The surface we will be looking at belongs to a eukaryotic SUI1 homolog, a protein translation factor. It spans two helices and their neighboring loops, with charged side chains set around a hydrophobic patch, and the binder that covered it was a nanobody. The structures were modeled, so take every effect on binding as a prediction rather than a measurement.

Here is the target: MSDLDVTLPSAFDPFAEANAEDAGAGPGAKDYVHVRIQQRNGRKSLTTVQGLKKEFSYNKILKDLKKEFCCNGTVVQDPELGQVIQLQGDQRKNVATFLVQAGIAKKELIKIHGF

And here is the starting nanobody: QVQLVESGGGLVQAGGSLRLSCAASGRISIIDTMGWYRQAPGKQRELVAAISDDGKTDYGDFVKGRFTISRGNAKNTVYLQMNSLSVEDTAVYYCAAINPYLVGSLYPREEGVNYWGQGTQVTVSS

Folding the sequences together gives this model.
Amino acid sequence: MSDLDVTLPSAFDPFAEANAEDAGAGPGAKDYVHVRIQQRNGRKSLTTVQGLKKEFSYNKILKDLKKEFCCNGTVVQDPELGQVIQLQGDQRKNVATFLVQAGIAKKELIKIHGF
Amino acid sequence: QVQLVESGGGLVQAGGSLRLSCAASGRISIIDTMGWYRQAPGKQRELVAAISDDGKTDYGDFVKGRFTISRGNAKNTVYLQMNSLSVEDTAVYYCAAINPYLVGSLYPREEGVNYWGQGTQVTVSS
Repeated sequence: MSDLDVTLPSAFDPFAEANAEDAGAGPGAKDYVHVRIQQRNGRKSLTTVQGLKKEFSYNKILKDLKKEFCCNGTVVQDPELGQVIQLQGDQRKNVATFLVQAGIAKKELIKIHGF
Repeated sequence: QVQLVESGGGLVQAGGSLRLSCAASGRISIIDTMGWYRQAPGKQRELVAAISDDGKTDYGDFVKGRFTISRGNAKNTVYLQMNSLSVEDTAVYYCAAINPYLVGSLYPREEGVNYWGQGTQVTVSS
């Protein structure tokens, strides 16, 4: 077996496969909540939360997240993604736990990115 | 991570009364609105009563003043006093912790409930 059997960079990229499934899915596609880390030059990282259902009050969720995690945060409006919650620091695990315990998202529908 | 345990169900004659209790345990700090739903065989669950942390109440239309929801001194306990029971009240009664983060109506059937109890049977004999 040759060392050159690996010909194309068809390396498994879980984000590419997940994105392709989300982009092409028809009726019955799952609505994931995406929890990401965003690094900024010379500043603390940000945790972003995207994809919460519109039936929820983002301002009340943010208020309780800030209180629970003792961090700053805001809700921003994104033209493509809708409302996005931003929290200072790496709050990815804390947010995922909170969302499940508060019944805002199911554990299997939360995607934690950047790790 | 919240558990709800109902008690007080059973068999009662028409015109009688029954008091249901529900105790929440676990992470009760995330509980705001609690309530009772019921499900008769072959029917969807329907709201019986709900009470928010600040004491505001709501009742299903079929209650017609016969039932009263209340909250214990510890916010993790709710009660349902059911008076003037009829055979149409026969159902499994479920305690519910309702999601406080929803906008609009606080009491949809399944979409607005975070946690359900196991249910307690109430049977009203004629």

Residues are numbered sequentially along each chain, not by an antibody scheme. At the outset, the binder's CDR3 ran past the target's Glu55 to Ser57, across both helices and over to the loop at Gly103. From CDR1, Arg27 and Asp32 formed salt bridges with target Glu68 and Lys60, respectively. Each variant was built on the best design so far, which I will call the reference, and compared with it.

The first variant combined N99D with Y101L and was predicted to weaken binding greatly. The binder's Asn99 had hydrogen-bonded to the target backbone at Ala102 and Gly103. Its Tyr101 had nestled among target Lys60, Ile61, Phe98, Ala102 and Ile104, with a hydrogen bond to Asp64. The variant could not be placed reliably, so we can only infer that the lost ring, the new charge beside backbone carbonyls, or both were responsible.

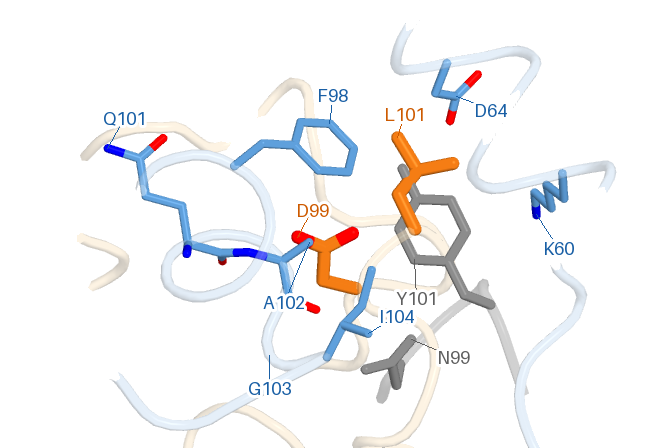
N99D and Y101L overlaid on the reference pose, with old side chains gray, new ones orange and target residues, including Asp64, Phe98 and Ala102, blue. The close-ups each come from a single predicted structure, whose polar contacts are dashed; the text follows the consensus of the predictions, so the two can differ.

P100K, also in CDR3, was predicted to leave binding about the same. Lysine kept proline's backbone hydrogen bond to target Lys60 and added a salt bridge to Asp64. However, the binder lost its Asp32 salt bridge and the bond from Asn99 to target Gly103, so gains and losses may have canceled. The starting design remained the reference.

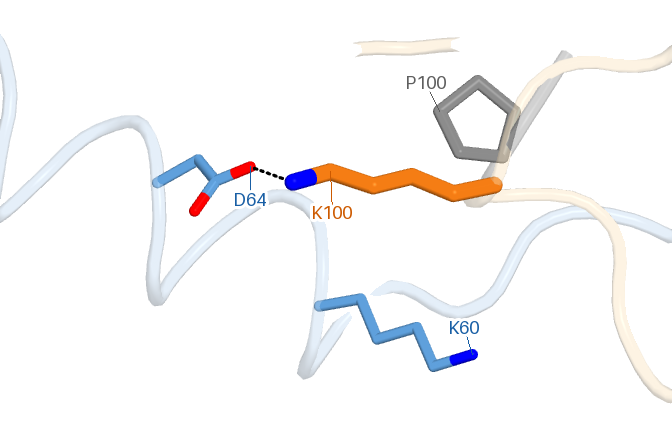
P100K beside target Lys60 and Asp64.

For N99F with Y115W, the prediction was diminished binding. The binder's Asn99 and Tyr115 had both hydrogen-bonded to the target backbone between Gln101 and Gly103. Phenylalanine has no polar group for that job, and both replacements were bulkier, but without a dependable model of the complex I cannot assign the loss to either.

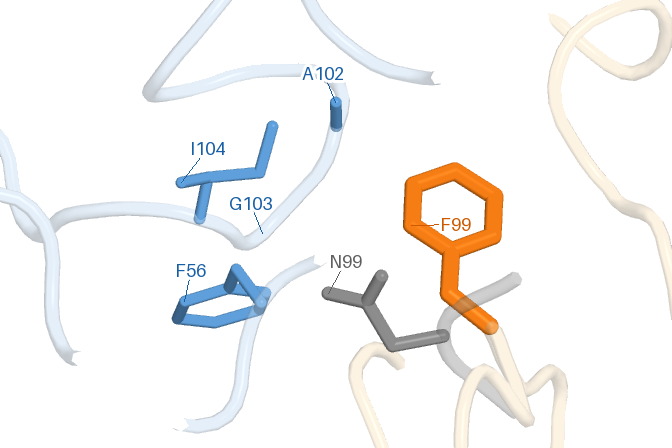
N99F superimposed on the reference pose, near target Phe56, Ala102, Gly103 and Ile104.

Pairing N114H with Y115L made little difference to predicted binding. The original residues, at the end of CDR3, had bonded to the backbone of target Ala102 and Gln101, while neither replacement held a lasting contact. Those bonds apparently contributed little here, and the mutations were not kept.

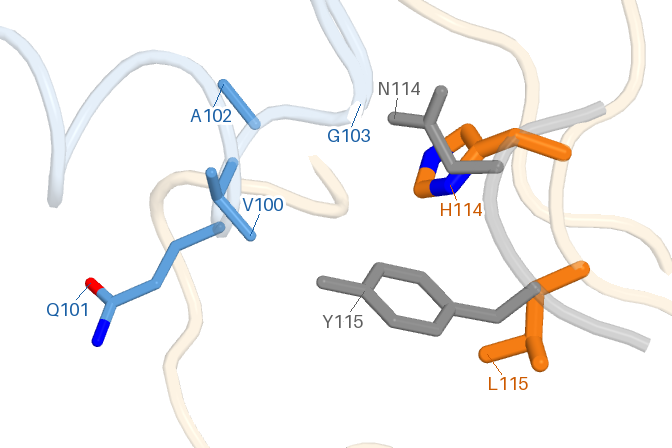
N114H and Y115L alongside target Val100 to Gly103.

Then P100K returned with G112Y, and the pair was predicted to strengthen binding. The binder's Lys100 again reached target Asp64, and its Asp32 salt bridge again disappeared. Since P100K alone had been neutral, Tyr112 seems to have made the difference, at least alongside the lysine. The contacts did not explain how, because neither glycine nor tyrosine at that position engaged the target consistently. This variant became the reference.

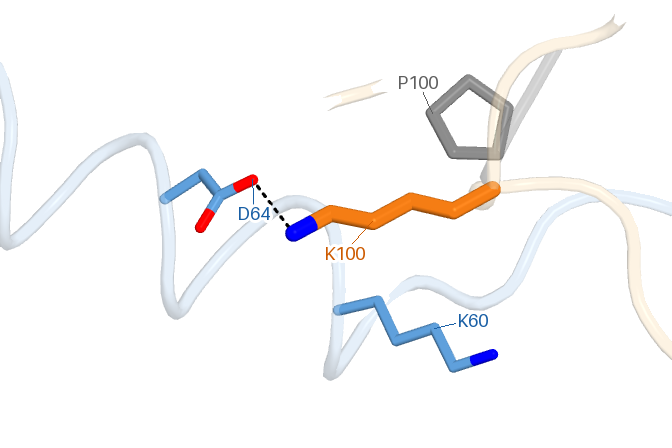
The P100K mutation of this pair, with target Lys60 and Asp64.

On that background, Y115N left predicted binding essentially unchanged and was set aside. The hydrogen bond from binder Tyr115 to the backbone of target Gln101 vanished, as did the binder's Arg27 salt bridge, while its Tyr101 regained a contact with target Ala102. Once more, Tyr115 looked dispensable.

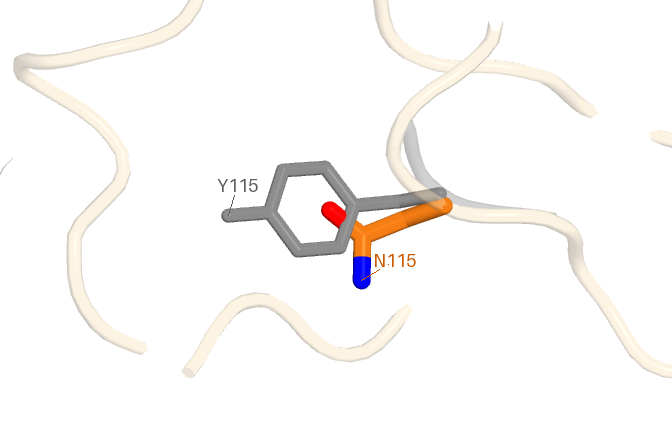
Y115N, with the earlier binder laid onto the new pose and no target residue near enough to draw.

Together, V103T and N114S were predicted to boost binding. The binder's Val103 had paired backbone to backbone with target Glu55 and rested against Glu55, Phe56 and Ser57. Threonine, similar in shape but carrying a hydroxyl, kept the pairing and the Ser57 contact and added a hydrogen bond to the Glu55 backbone. Ser114 only grazed target Gly103, where asparagine had made a hydrogen bond, but binder Asn99 and Tyr115 gained bonds to that stretch of backbone. Either mutation could have helped, and both entered the reference.

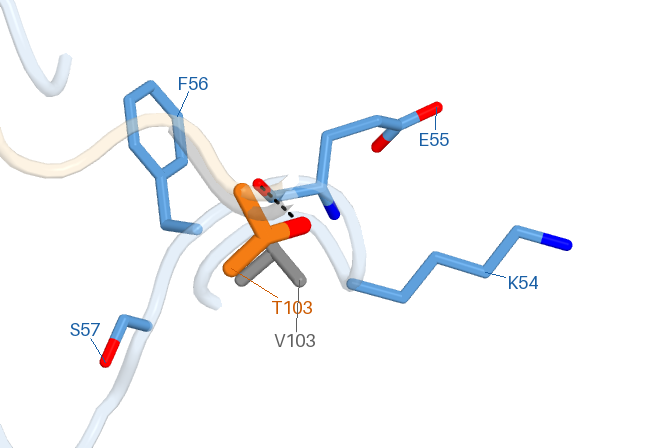
V103T next to target Lys54, Glu55, Phe56 and Ser57.

Y101T was predicted to diminish binding sharply. No trustworthy placement emerged, but consider what had been removed: a broad ring touching target Ile61, Phe98 and Ile104. A short, branched threonine probably could not span that patch.

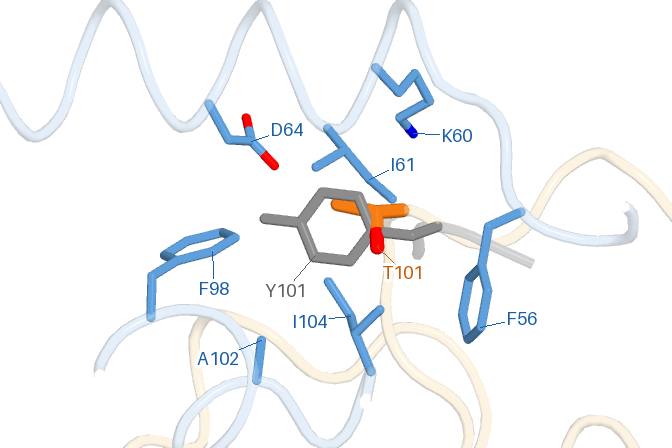
Y101T among target residues including Ile61, Asp64, Phe98 and Ile104.

With Y101M and T103V, predicted binding weakened greatly. Methionine reached much the same target residues as tyrosine and kept the backbone bond to Ser57, though not the hydrogen bond to Asp64. Valine gave up threonine's extra bond to target Glu55, and binder Asn99 and Tyr115 lost bonds too, while Leu102 gained one to target Lys60. We cannot separate the two mutations, but a flexible chain may touch the same neighbors as a flat ring without fitting them as well.

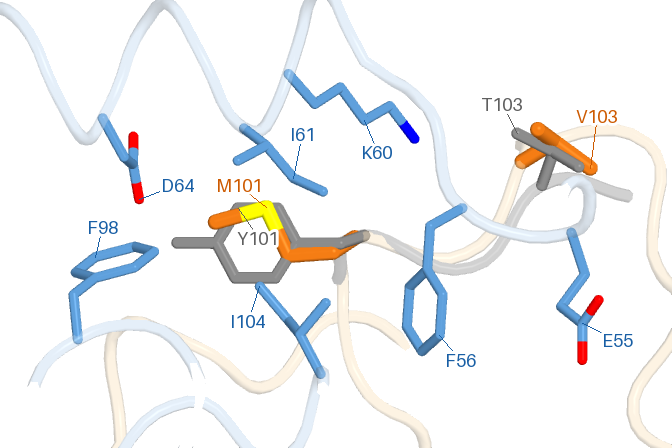
Y101M and T103V with target residues including Glu55, Ile61, Asp64 and Phe98.

The variant carrying R27K and Y115T was predicted to weaken binding. In CDR1, Arg27 had bridged to target Glu68, leaned on Phe98 and hydrogen-bonded to Gln101; lysine, despite its matching charge, merely brushed Gln101. Thr115 lost tyrosine's bonds to the target backbone from Gln101 to Gly103. Earlier tolerance at position 115 might point to the lysine, but Tyr115 had gained contacts since then, so the cause stayed open.

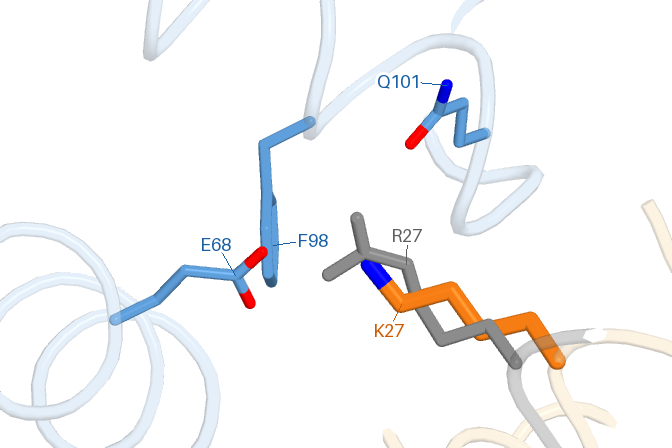
R27K near target Glu68, Phe98 and Gln101.

For Y101P, the prediction was severely diminished binding, and the complex could not be modeled with confidence. Proline lacks both the aromatic ring and a backbone amide hydrogen, so it plausibly disturbed the pairing with target Ser57 as well as the hydrophobic packing.

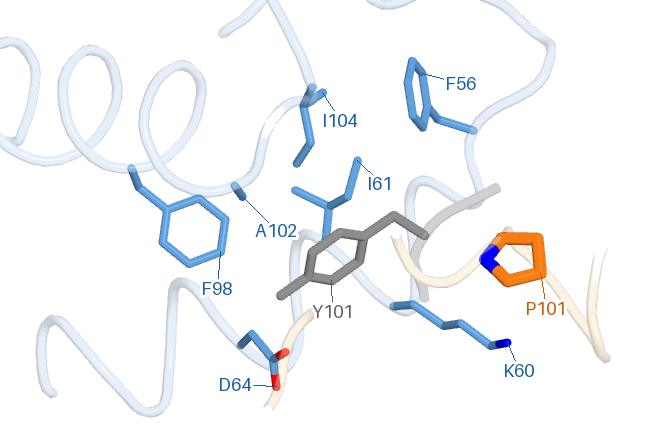
Y101P placed on the reference pose, amid target Lys60, Ile61, Asp64 and Phe98.

R27N plus T103Y produced no appreciable change in predicted binding. The binder's Asn27 traded arginine's contacts for a hydrogen bond to the backbone of target Gln101. Its Tyr103 lost threonine's side-chain bond but stayed paired with the Glu55 backbone and lay against target Phe56 and Ser57. So neither original side chain was indispensable, although one mutation may have offset the other. The reference stood.

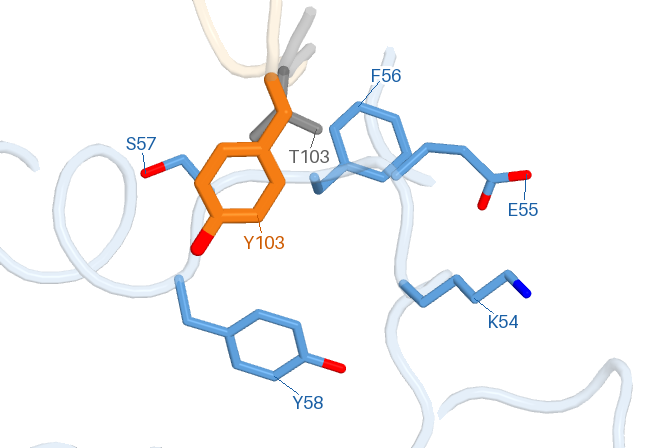
T103Y along target Lys54 to Tyr58.

Under Y101F, predicted binding held roughly steady. Phenylalanine preserved the packing and the backbone bond to target Ser57 while giving up the hydrogen bond to Asp64. Because this mutation removed just the hydroxyl, it suggested that the ring did most of the work. Tyrosine stayed in the reference.

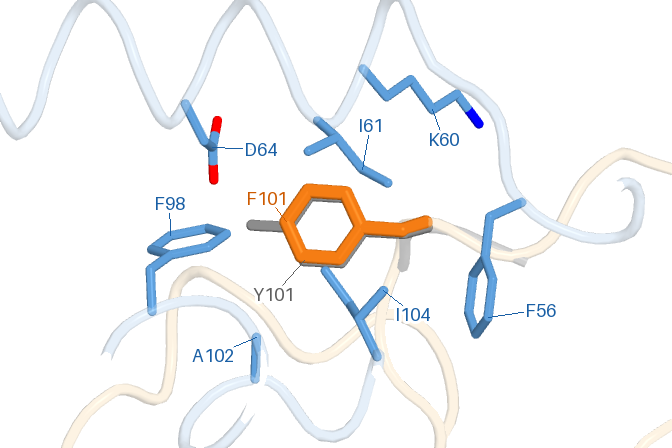
Y101F surrounded by target residues including Ile61, Asp64, Phe98 and Ile104.

L106G, in the middle of CDR3, was predicted to strengthen binding. Leucine had lain against target Glu55, whereas glycine made no persistent contact. Elsewhere, the binder's framework Gln1 gained a hydrogen bond to the backbone of target Val100 and touched Gly103, and Arg27 settled against target Gln101, although binder Asn99 and Tyr115 lost bonds. Perhaps removing a greasy side chain beside a charge, or loosening the loop, let the nanobody seat itself better. The mutation was carried forward.

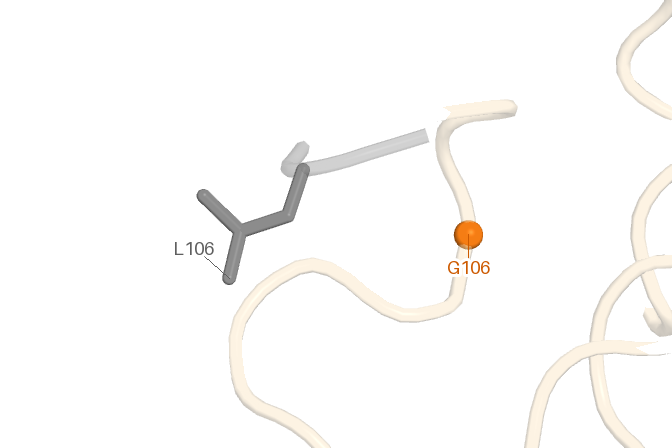
L106G, with the previous binder superimposed on the new pose and no target residue within drawing range.

Y101I was predicted to weaken binding drastically. The binder's Tyr101 had been enclosed by target residues including Phe56, Ile61, Phe98 and Ile104, and the isoleucine variant found no convincing position. Hydrophobicity alone was apparently not enough for this site.

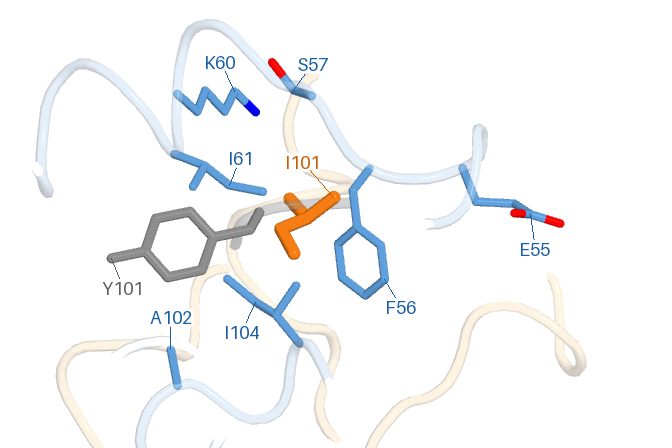
Y101I overlaid on the reference pose, near target Phe56, Lys60, Ile61 and Ile104.

The best design overall therefore carried P100K, V103T, L106G, G112Y and N114S. Together these were predicted to boost binding greatly over the start, with moderate confidence in the modeled interface, where binder Tyr112 now rested against target Glu55.

Here is its sequence: QVQLVESGGGLVQAGGSLRLSCAASGRISIIDTMGWYRQAPGKQRELVAAISDDGKTDYGDFVKGRFTISRGNAKNTVYLQMNSLSVEDTAVYYCAAINKYLTGSGYPREEYVSYWGQGTQVTVSS

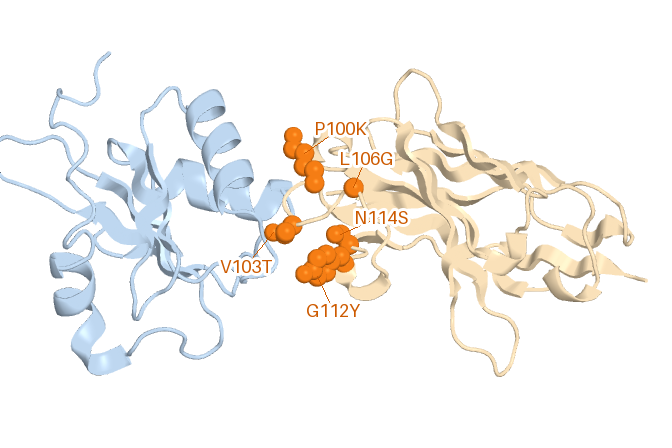
The whole final complex, with the target pale blue, the binder pale orange and side chains that differ from the start as orange spheres.

So what did this target want from a binder? Above all, the predictions favored an aromatic ring at binder position 101, tyrosine or phenylalanine, against target Ile61, Phe98 and Ile104. Around it, CDR3 paired with the target backbone at Glu55 and Ser57. They also favored glycine at 106, lysine at 100 facing target Asp64 when accompanied by tyrosine at 112, and threonine at 103 together with serine at 114. Arginine at 27 and asparagine at 99 supplied polar contacts, though neither was tested alone.

What the predictions advised against most was a nonaromatic residue at 101, since every variant with one fared far worse. They also disfavored N99F with Y115W, and R27K with Y115T. And they gave no reason to chase contacts for their own sake: a new salt bridge brought no predicted gain by itself, while removing a side chain that touched the target did.